# A bacterial PPC domain and its minibinder: a walk through the interface

A glutamate on a strand gives this site its character: it is an acidic side chain among mostly greasy neighbours, so a binder has to satisfy both charge and oil. The target is a bacterial PPC domain-containing protein, and the binder is a 94-residue minibinder.

Target sequence: MMSEIVGRMGRVIVSRLEPNEDLLVAIRNIVRGSGIKAGVVLSITGALTHAVLQKFVSGQKQIGVVEIEGPMEVSGHGIVGWVVSPGRGKEPFGVGRYVDGEPYVHVHLTVTTPTATLCGHLMEGCTVRSNHPVSHFTIMVAEIEGVVLNMRVDAARESEAKGFGVYHELCKVTDSQDR

Starting binder sequence: SSLFDAGLSPAARERRRELFRFLAERAGGDGDDANVEQDDIVIVLNRSPRGRRTFYFRNPSDDELRRFLRRLRREHGDDADIDITPIRIREYRF

Backbone model:
């Protein structure tokens, strides 16, 4: 049985993305630049020209991915924190290509093309679209104070199978392992 | 060739290549890329006597598209304001 963790809303970072930016990279940059330790992606509003999403697909072995090309509307939300995986060095790992000490971004997008609507897990490759050079693509990220969200790796489980050791350390600041 | 190749900047194409290589390597190089594709074309004639016209094509052949565009240009002039938007959806199994 797990008790609720109560945080407090801190800063809300509002950012406009430029045409051709990568959405996942941009969110990582927001988290890195602001230094927030835990946060919520309140909204992602805009359009994309290309999307790559992890989703369940028929016949997948381990991972299903969908790639979409063409104009699409996008909405999204999720959570952010930090990757804490000491001992793994700086090599990317996992589907999200995580790196120790870098931002952890867990966002789901819903995208709608002229002919289809799909929902999935944000990966690299989601490219901002705008007909006007002053883009309307807007992200809002809220800081949650008093809470830690770290993506960690249980080495024993990870040795058994890639990705099985990944978990969230979600706790009050006083309960964090790196205190 | 495909109309879809024109949609990404060089940097975005490189990022896509790096991601898909990484996923294939993570899966031990035996990823199943049996794709389910949807190749559609949306053609918009932005100005016409009847206003803005939108035409949808499901998996058209190149000949179908060429004939259609040639007809639009005959009817509306070589300077017709035409936008061509490809749509592609692919699934990958790793």
């Amino acid at each position: 049985m797990m008790s609720e963790i109560v945080g407090r809303m801190g800063r809300v970072i509002v950012s406009r993305l430029e045409p051709n930016e990568d959405l996942l990279v941009a969110i990582r940059n927001i988290v890195r630049g602001s230094g927030i330790k835990a946060g919520v992606v309140l909204s992602i509003t805009g359009a994309l020209t290309h999307a790559v999403l992890q989703k369940f697909v028929s016949g997948q072995k381990q991972i299903g991915v969908v790639e979409i090309e063409g104009p699409m509307e996008v909405s999204g939300h999720g959570i952010v924190g930090w990757v804490v995986s000491p001992g793994r060095g700086k090599e990317p790992f996992g589907v999200g290509r995580y790196v120790d000490g870098e931002p952890y971004v867990h966002v789901h997008l819903t995208v709608t093309t002229p002919t289809a609507t799909l929902c999935g897990h944000l990966m690299e490759g989601c490219t901002v679209r705008s007909n006007h050079p002053v883009s309307h693509f807007t992200i809002m990220v809220a800081e949650i104070e008093g809470v830690v969200l770290n993506m960690r790796v249980d080495a024993a489980r990870e040795s058994e199978a890639k990705g099985f050791g990944v978990y969230h350390e979600l706790c009050k600041v006083t309960d964090s392992q790196d205190r | 060739s495909s109309l879809f190749d024109a949609g990404l900047s060089p940097a975005a194409r490189e990022r896509r290549r790096e991601l898909f290589r990484f996923l294939a390597e993570r899966a031990g190089g035996d990823g199943d890329d049996a794709n389910v594709e949807q190749d559609d074309i949306v053609i918009v004639l932005n100005r016409s006597p009847r206003g803005r016209r939108t035409f949808y094509f499901r998996n058209p052949s190149d000949d179908e598209l060429r004939r259609f565009l040639r007809r639009l240009r005959r009817e509306h002039g070589d300077d017709a304001d035409i936008d061509i938007t490809p749509i592609r959806i692919r699934e990958y199994r790793f």

The glutamate is the target's Glu67. In the starting model, binder strand 3 runs alongside the target strand from Ile63 to Glu69, pairing backbone to backbone. Binder helix 1 lies across Val52, Arg97 and Met123, and its Arg16 forms a salt bridge, a pairing of opposite charges, with Glu67.

No laboratory affinity measurement supports what follows; structures and outcomes alike are computed. Each mutant is compared with the incumbent, the best design so far.

## 1. Asp32Leu + Gln38Leu + Glu91Tyr

Binder Asp32, in a loop, has no steady target contact. Gln38, on strand 1, hydrogen-bonds to target Thr115. Glu91, on strand 3, forms a salt bridge with Lys55 and rests against Val57.

Mutant: Asp32Leu + Gln38Leu + Glu91Tyr; predicted classification: affinity-reducing. The incumbent stays. The model cannot place this mutant reliably, so no new contacts can be read. One likely factor is that tyrosine carries no negative charge to answer Lys55, though the three changes are not separated.

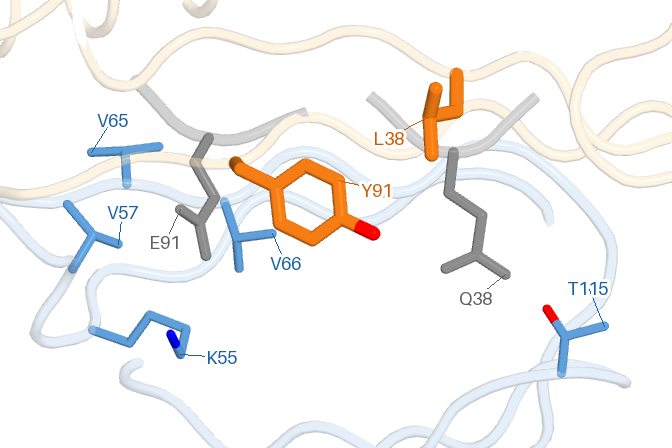
Glu91Tyr and Gln38Leu laid onto the earlier design's pose, with old side chains gray, new ones orange, and target residues including Lys55, Val57 and Thr115 blue. Throughout, dashed lines are the polar contacts of just the one model drawn; the text counts only contacts that most of the models share.

## 2. Arg90Asn

Arg90 sits mid-strand on binder strand 3, where its backbone hydrogen-bonds with the backbone of target Glu67.

After Arg90Asn, the binder is predicted to show a large loss in affinity relative to the incumbent, which is kept. The mutant's pose is too uncertain to give contacts. Asparagine is shorter and uncharged, so it probably suits an acidic neighbourhood less well than arginine.

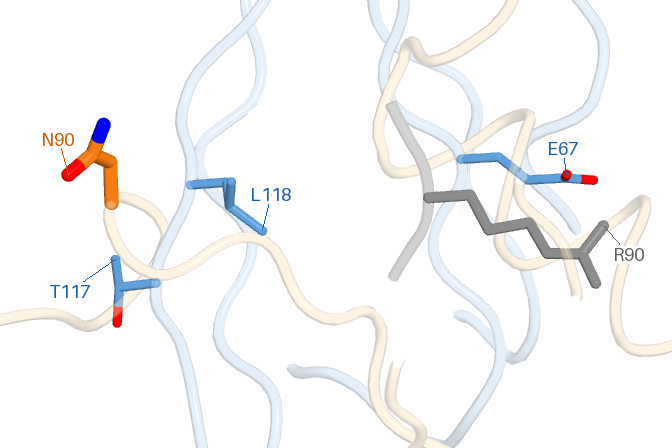
Arg90Asn laid onto the earlier design's pose, with target residues Glu67, Thr117 and Leu118.

## 3. Phe20Leu

Phe20, on helix 1, lies against target Val52 and Glu67.

Consider Phe20Leu, which is predicted to worsen binding severely. The incumbent remains in place. Again the placement is unreliable and shows no dependable contacts. Leucine is smaller and has no aromatic ring, so it may cover less of the surface around Val52.

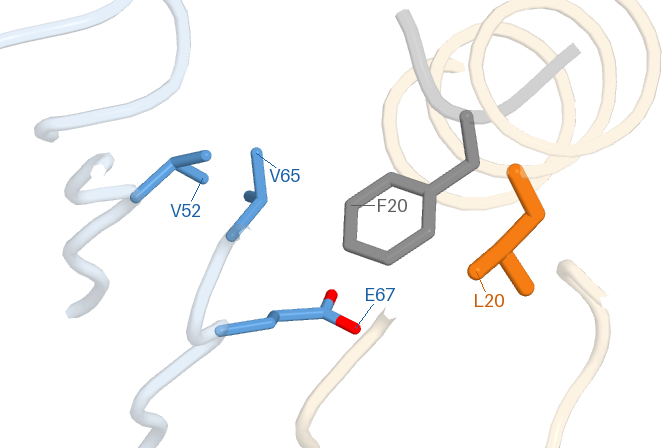
Phe20Leu on helix 1, with target residues Val52, Val65 and Glu67.

## 4. Ser9Thr + Phe22Tyr + Phe94Leu

Ser9, in a loop, has no steady target contact. Phe22, on helix 1, meets Pro92, Phe93 and Arg97. Phe94, in the loop after strand 3, pairs its backbone with that of Ile63 and touches Val65.

Ser9Thr + Phe22Tyr + Phe94Leu is a predicted gain for binding, and this mutant becomes the incumbent. Thr9 now touches Asn20. Tyr22 keeps Pro92 and Arg97 and adds a side-chain hydrogen bond to the backbone of Gly94. Leu94 keeps the Ile63 pairing and nestles among Ile63, Val65 and Val95. Tyrosine's added polar group plausibly helps, but the gain belongs to the trio.

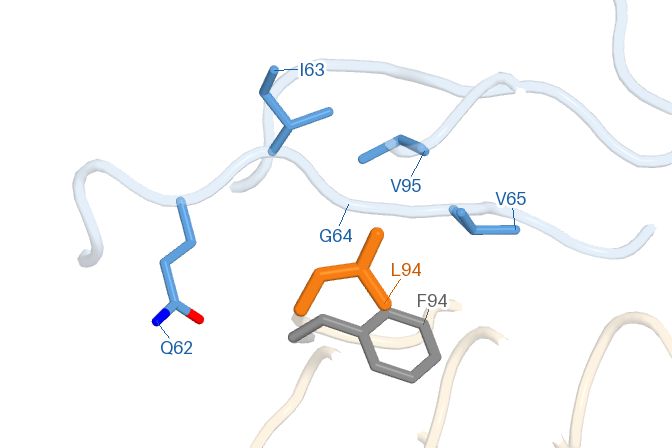
Phe94Leu in the loop after strand 3, with target residues Ile63, Val65 and Val95.

## 5. Leu19Tyr + Tyr22Trp

Both residues are on helix 1. In the incumbent, Leu19 covers Val52, while Tyr22 touches Pro92 and Arg97 and hydrogen-bonds to Gly94's backbone.

Mutant: Leu19Tyr + Tyr22Trp; predicted classification: strongly affinity-reducing. The incumbent holds. No trustworthy pose emerges, so the new contacts are unknown. Both replacements are bulkier, and crowding is a reasonable suspicion, but the pair cannot be divided.

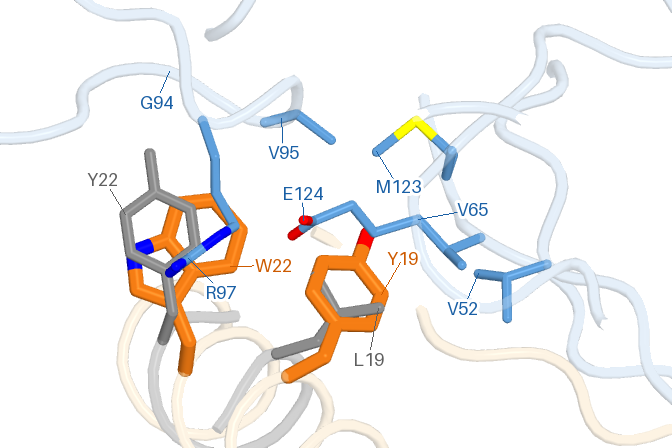
Leu19Tyr and Tyr22Trp on helix 1, with target residues including Val52, Gly94, Arg97 and Met123.

## 6. Phe20Met + Arg93Tyr

Phe20 now covers Val52, Val65 and Glu67. Arg93, on strand 3, rests on Val57.

After Phe20Met + Arg93Tyr, the binder is predicted to show parity in affinity with the incumbent, which is not replaced. Met20 loses steady target contact, while Tyr93 keeps Val57 and reaches Gln60. Elsewhere, the hydrogen bond to Thr115 passes from Gln38 to Asp40. The larger contact at 93 may offset the loss at 20, but the combined result cannot prove it.

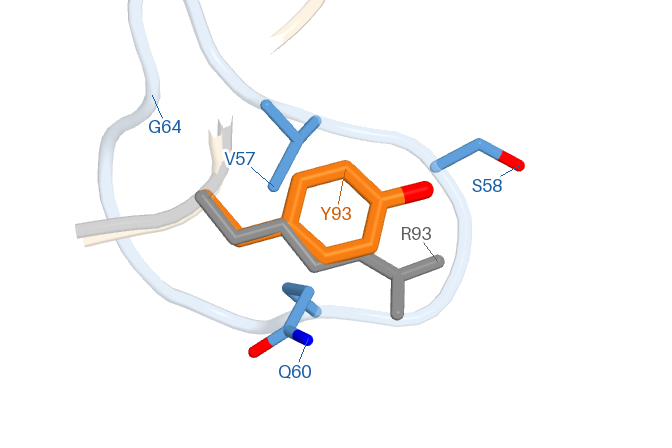
Arg93Tyr on strand 3, with target residues Val57, Ser58, Gln60 and Gly64.

## 7. Arg15Tyr + Tyr22Phe + Leu94Phe

Arg15, on helix 1, lies against target Asp22. Tyr22 has its Gly94 hydrogen bond, and Leu94 its greasy pocket of Ile63, Val65 and Val95.

Consider Arg15Tyr + Tyr22Phe + Leu94Phe, which is predicted to worsen binding by a wide margin. The incumbent is retained, and the mutant's interface cannot be resolved. Positions 22 and 94 return to their starting residues, while Arg15Tyr is new. Losing a positive charge beside Asp22 may therefore matter, though no single change is isolated.

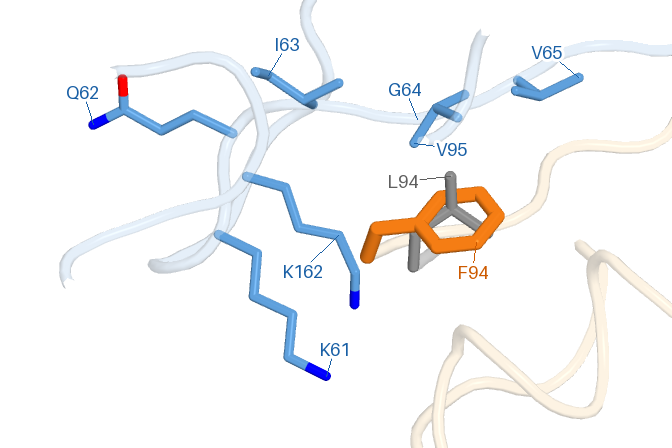
Leu94Phe, with target residues including Ile63, Val65, Val95 and Lys162.

## 8. Arg17Asp

Arg17 is on helix 1 but makes no steady contact with the target.

Arg17Asp is a predicted gain for binding, and it is carried forward as the new incumbent. Asp17 does not touch the target either. Nearby, Glu18 gains a salt bridge with Arg97, and Asp40 takes over the Thr115 hydrogen bond from Gln38; Phe20 loses Val65. These indirect shifts do not clearly explain the gain.

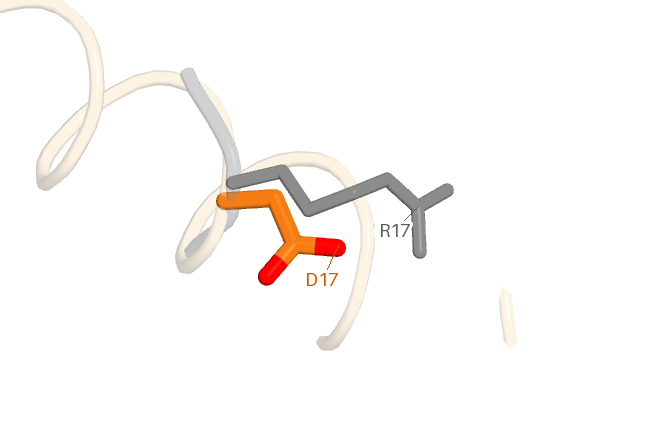
Arg17Asp on helix 1, with no target residue close enough to be drawn.

## 9. Arg88Lys + Arg90Ser

Both are on strand 3. Arg88 pairs its backbone with that of Glu69 and lies against it; Arg90 pairs likewise with Glu67.

Mutant: Arg88Lys + Arg90Ser; predicted classification: strongly affinity-reducing. The incumbent survives. The prediction offers no dependable pose. Lysine keeps its positive charge but serine does not, so weaker attraction to the acidic strand is a plausible cause, with the shares unresolved.

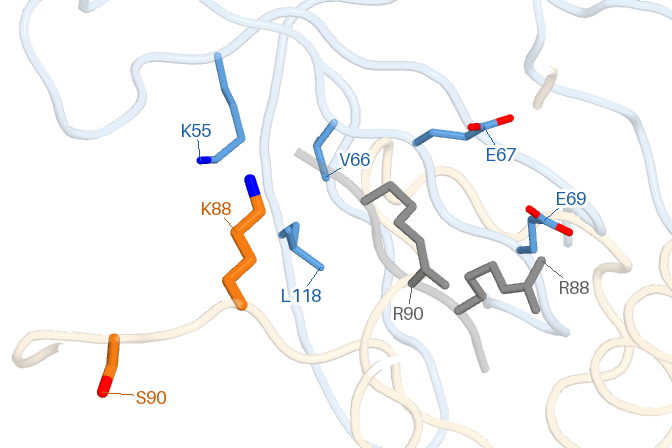
Arg88Lys and Arg90Ser laid onto the earlier design's pose, with target residues including Glu67 and Glu69.

## 10. Asp39Val + Arg93His

Asp39, on strand 1, has no steady target contact. Arg93 rests on Val57.

After Asp39Val + Arg93His, the binder is predicted to show a gain in affinity over the incumbent, and it takes that title. Val39 still touches nothing on the target, and His93 still rests on Val57. Contacts appear elsewhere: Phe4 with Glu69, Leu19 with Met123, and Phe20 with Val65. Nothing at the changed positions explains the gain directly.

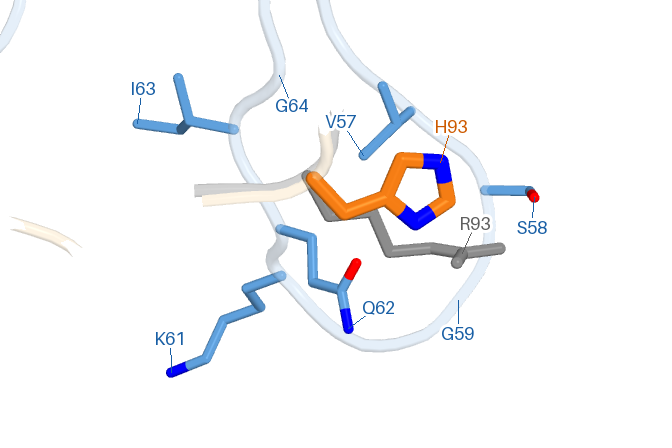
Arg93His on strand 3, with target residues including Val57, Ser58 and Gln62.

## 11. Arg16His + Thr85Asp + Leu94Met

Arg16, on helix 1, has its salt bridge with Glu67. Thr85, on strand 3, touches Pro71. Leu94 pairs with Ile63 and covers Ile63 and Val95.

Consider Arg16His + Thr85Asp + Leu94Met, which is predicted to worsen binding greatly. The incumbent is unchanged, and the new arrangement is too uncertain to describe. Histidine is usually far less positively charged than arginine, so a weaker answer to Glu67 is one candidate among three changes.

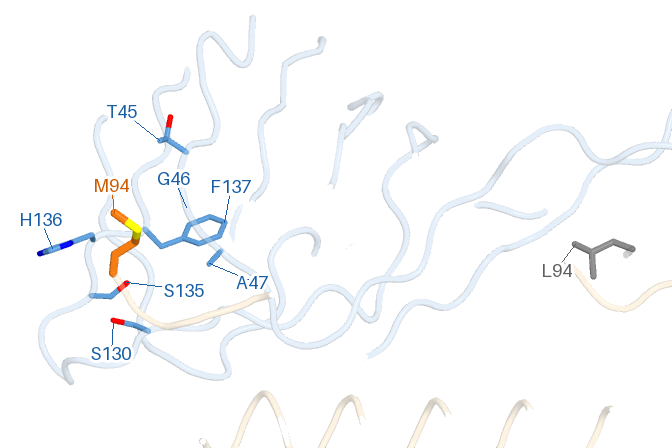
Leu94Met laid onto the earlier design's pose, with target residues including Thr45, Ser130, His136 and Phe137.

## 12. Glu91Asp

Glu91 holds its salt bridge with Lys55 and its contact with Val57.

Glu91Asp is a large predicted loss for binding, so the incumbent stays. No reliable pose is available. Aspartate keeps the charge but is one carbon shorter, which suggests that reach matters here as well as sign.

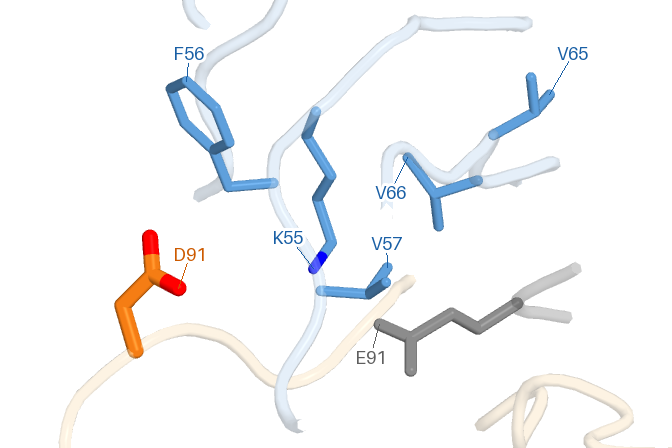
Glu91Asp laid onto the earlier design's pose, with target residues Lys55, Phe56, Val57, Val65 and Val66.

## 13. Arg16Leu

Arg16 again offers its salt bridge to Glu67, this time as the only residue changed.

Mutant: Arg16Leu; predicted classification: strongly affinity-reducing. The incumbent is kept. Leu16 has no steady target contact, and Phe4, Leu8 and Thr9 lose their contacts with Glu69, His50 and Asn20. An uncharged leucine cannot replace the salt bridge, the likeliest reason for the fall.

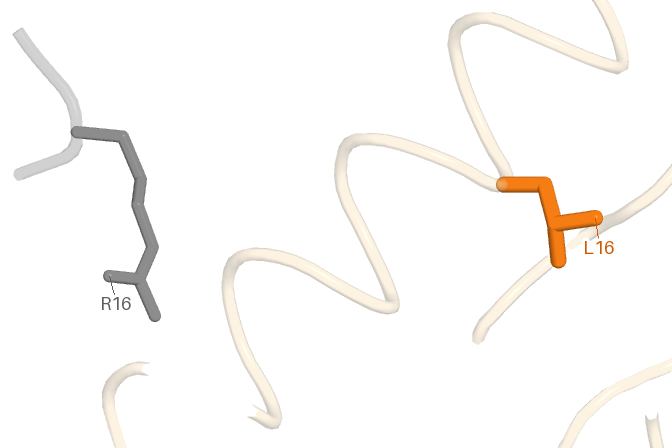
Arg16Leu, with the old binder laid onto the new pose and no target residue close enough to be drawn.

## 14. Arg15His + Arg90Ser + Leu94Ser

Arg15 lies against Asp22. Arg90 now adds salt bridges with Glu67 and Glu69 to its backbone pairing. Leu94 covers Ile63 and Val95.

After Arg15His + Arg90Ser + Leu94Ser, the binder is predicted to show a large loss in affinity relative to the incumbent, which remains. Its contacts cannot be assigned. Serine at 90 has no charge for the two glutamates, a probable contributor, but the changes arrive together.

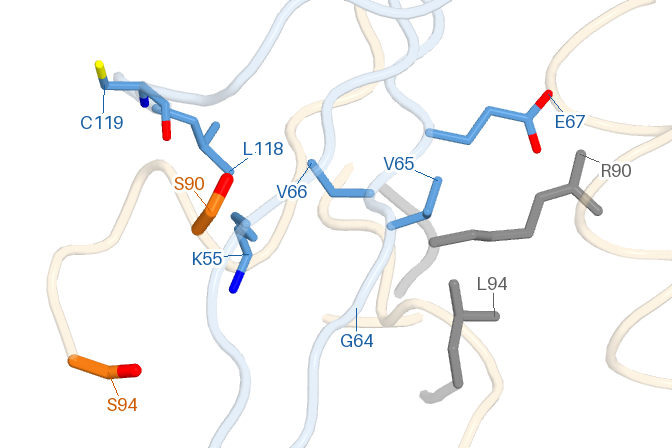
Arg90Ser and Leu94Ser laid onto the earlier design's pose, with target residues including Val65, Glu67 and Leu118.

## 15. His93Arg

His93 rests on Val57. This change restores the earlier arginine while leaving Val39 in place.

Consider His93Arg, which is predicted to worsen binding. The incumbent keeps histidine. Arg93 gains a side-chain hydrogen bond to Ser58's backbone, but Arg90 loses its salt bridge with Glu69, and Arg26 sits near the like-charged Lys162. The lost charge pairing may outweigh the new bond.

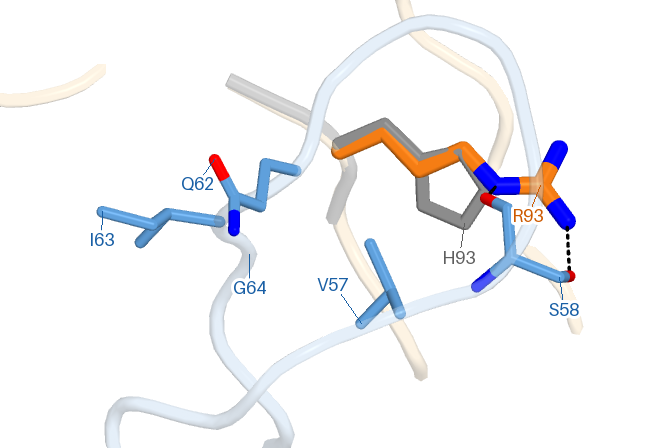
His93Arg on strand 3, with target residues Val57, Ser58, Gln62, Ile63 and Gly64.

## 16. Arg90Met + Glu91Asp + Tyr92Phe

These are three neighbours on strand 3. Arg90 answers Glu67 and Glu69, Glu91 answers Lys55, and Tyr92 pairs its backbone with Val65 and hydrogen-bonds to Glu67.

Arg90Met + Glu91Asp + Tyr92Phe is a large predicted loss for binding; the incumbent stands. The mutant has no dependable pose. Glu91Asp alone already brings a large predicted loss, so the shorter acid may suffice to explain this one; the other two cannot be judged.

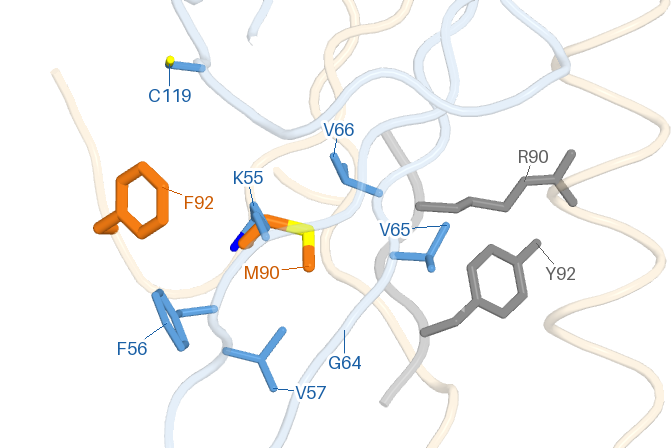
Arg90Met and Tyr92Phe laid onto the earlier design's pose, with target residues including Lys55, Val57 and Val65.

## The best design and what this target wants

The overall best is the incumbent from the Asp39Val + Arg93His mutant. It differs from the start by Ser9Thr, Arg17Asp, Phe22Tyr, Asp39Val, Arg93His and Phe94Leu, and is predicted to bind far better.

Final binder sequence: SSLFDAGLTPAARERRDELFRYLAERAGGDGDDANVEQVDIVIVLNRSPRGRRTFYFRNPSDDELRRFLRRLRREHGDDADIDITPIRIREYHL

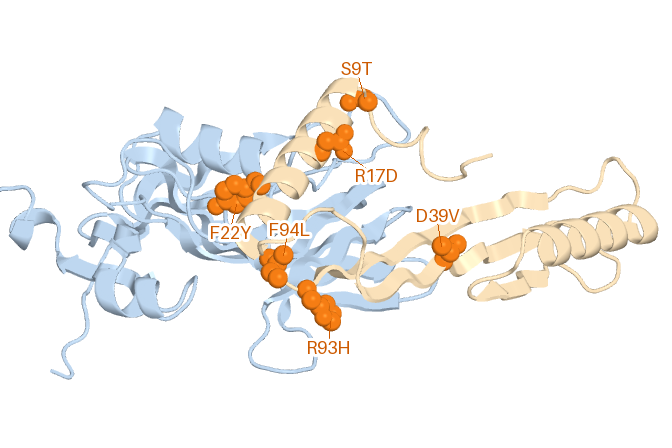
The whole final complex, with the target pale blue, the binder pale orange, and the side chains that differ from the start shown as orange spheres.

The predictions favor a binder strand that pairs with the target's Ile63 to Glu69 and matches its charges. Position 90 wants arginine facing Glu67 and Glu69: asparagine alone fares far worse, and serine and methionine appear only in losing combinations. Position 91 wants glutamate, long enough for Lys55; shortening it to aspartate is costly. Position 93 favors histidine over arginine in the final setting.

On the helix, keep Arg16 for Glu67. Arg15 beside Asp22 also looks worth keeping, though its replacements were never tested alone. Phe20 is favored over leucine, while methionine is tolerated alongside Arg93Tyr. Leu19 and Tyr22 suit the surface near Val52, Gly94 and Arg97, and bulkier replacements there are best avoided, with the caution that they were tried together. Leucine at 94 fits the greasy patch of Ile63 and Val95, but every test there was a combination.

Finally, residues that never touch the target can still matter: Arg17Asp alone brings a predicted gain that its contacts do not explain.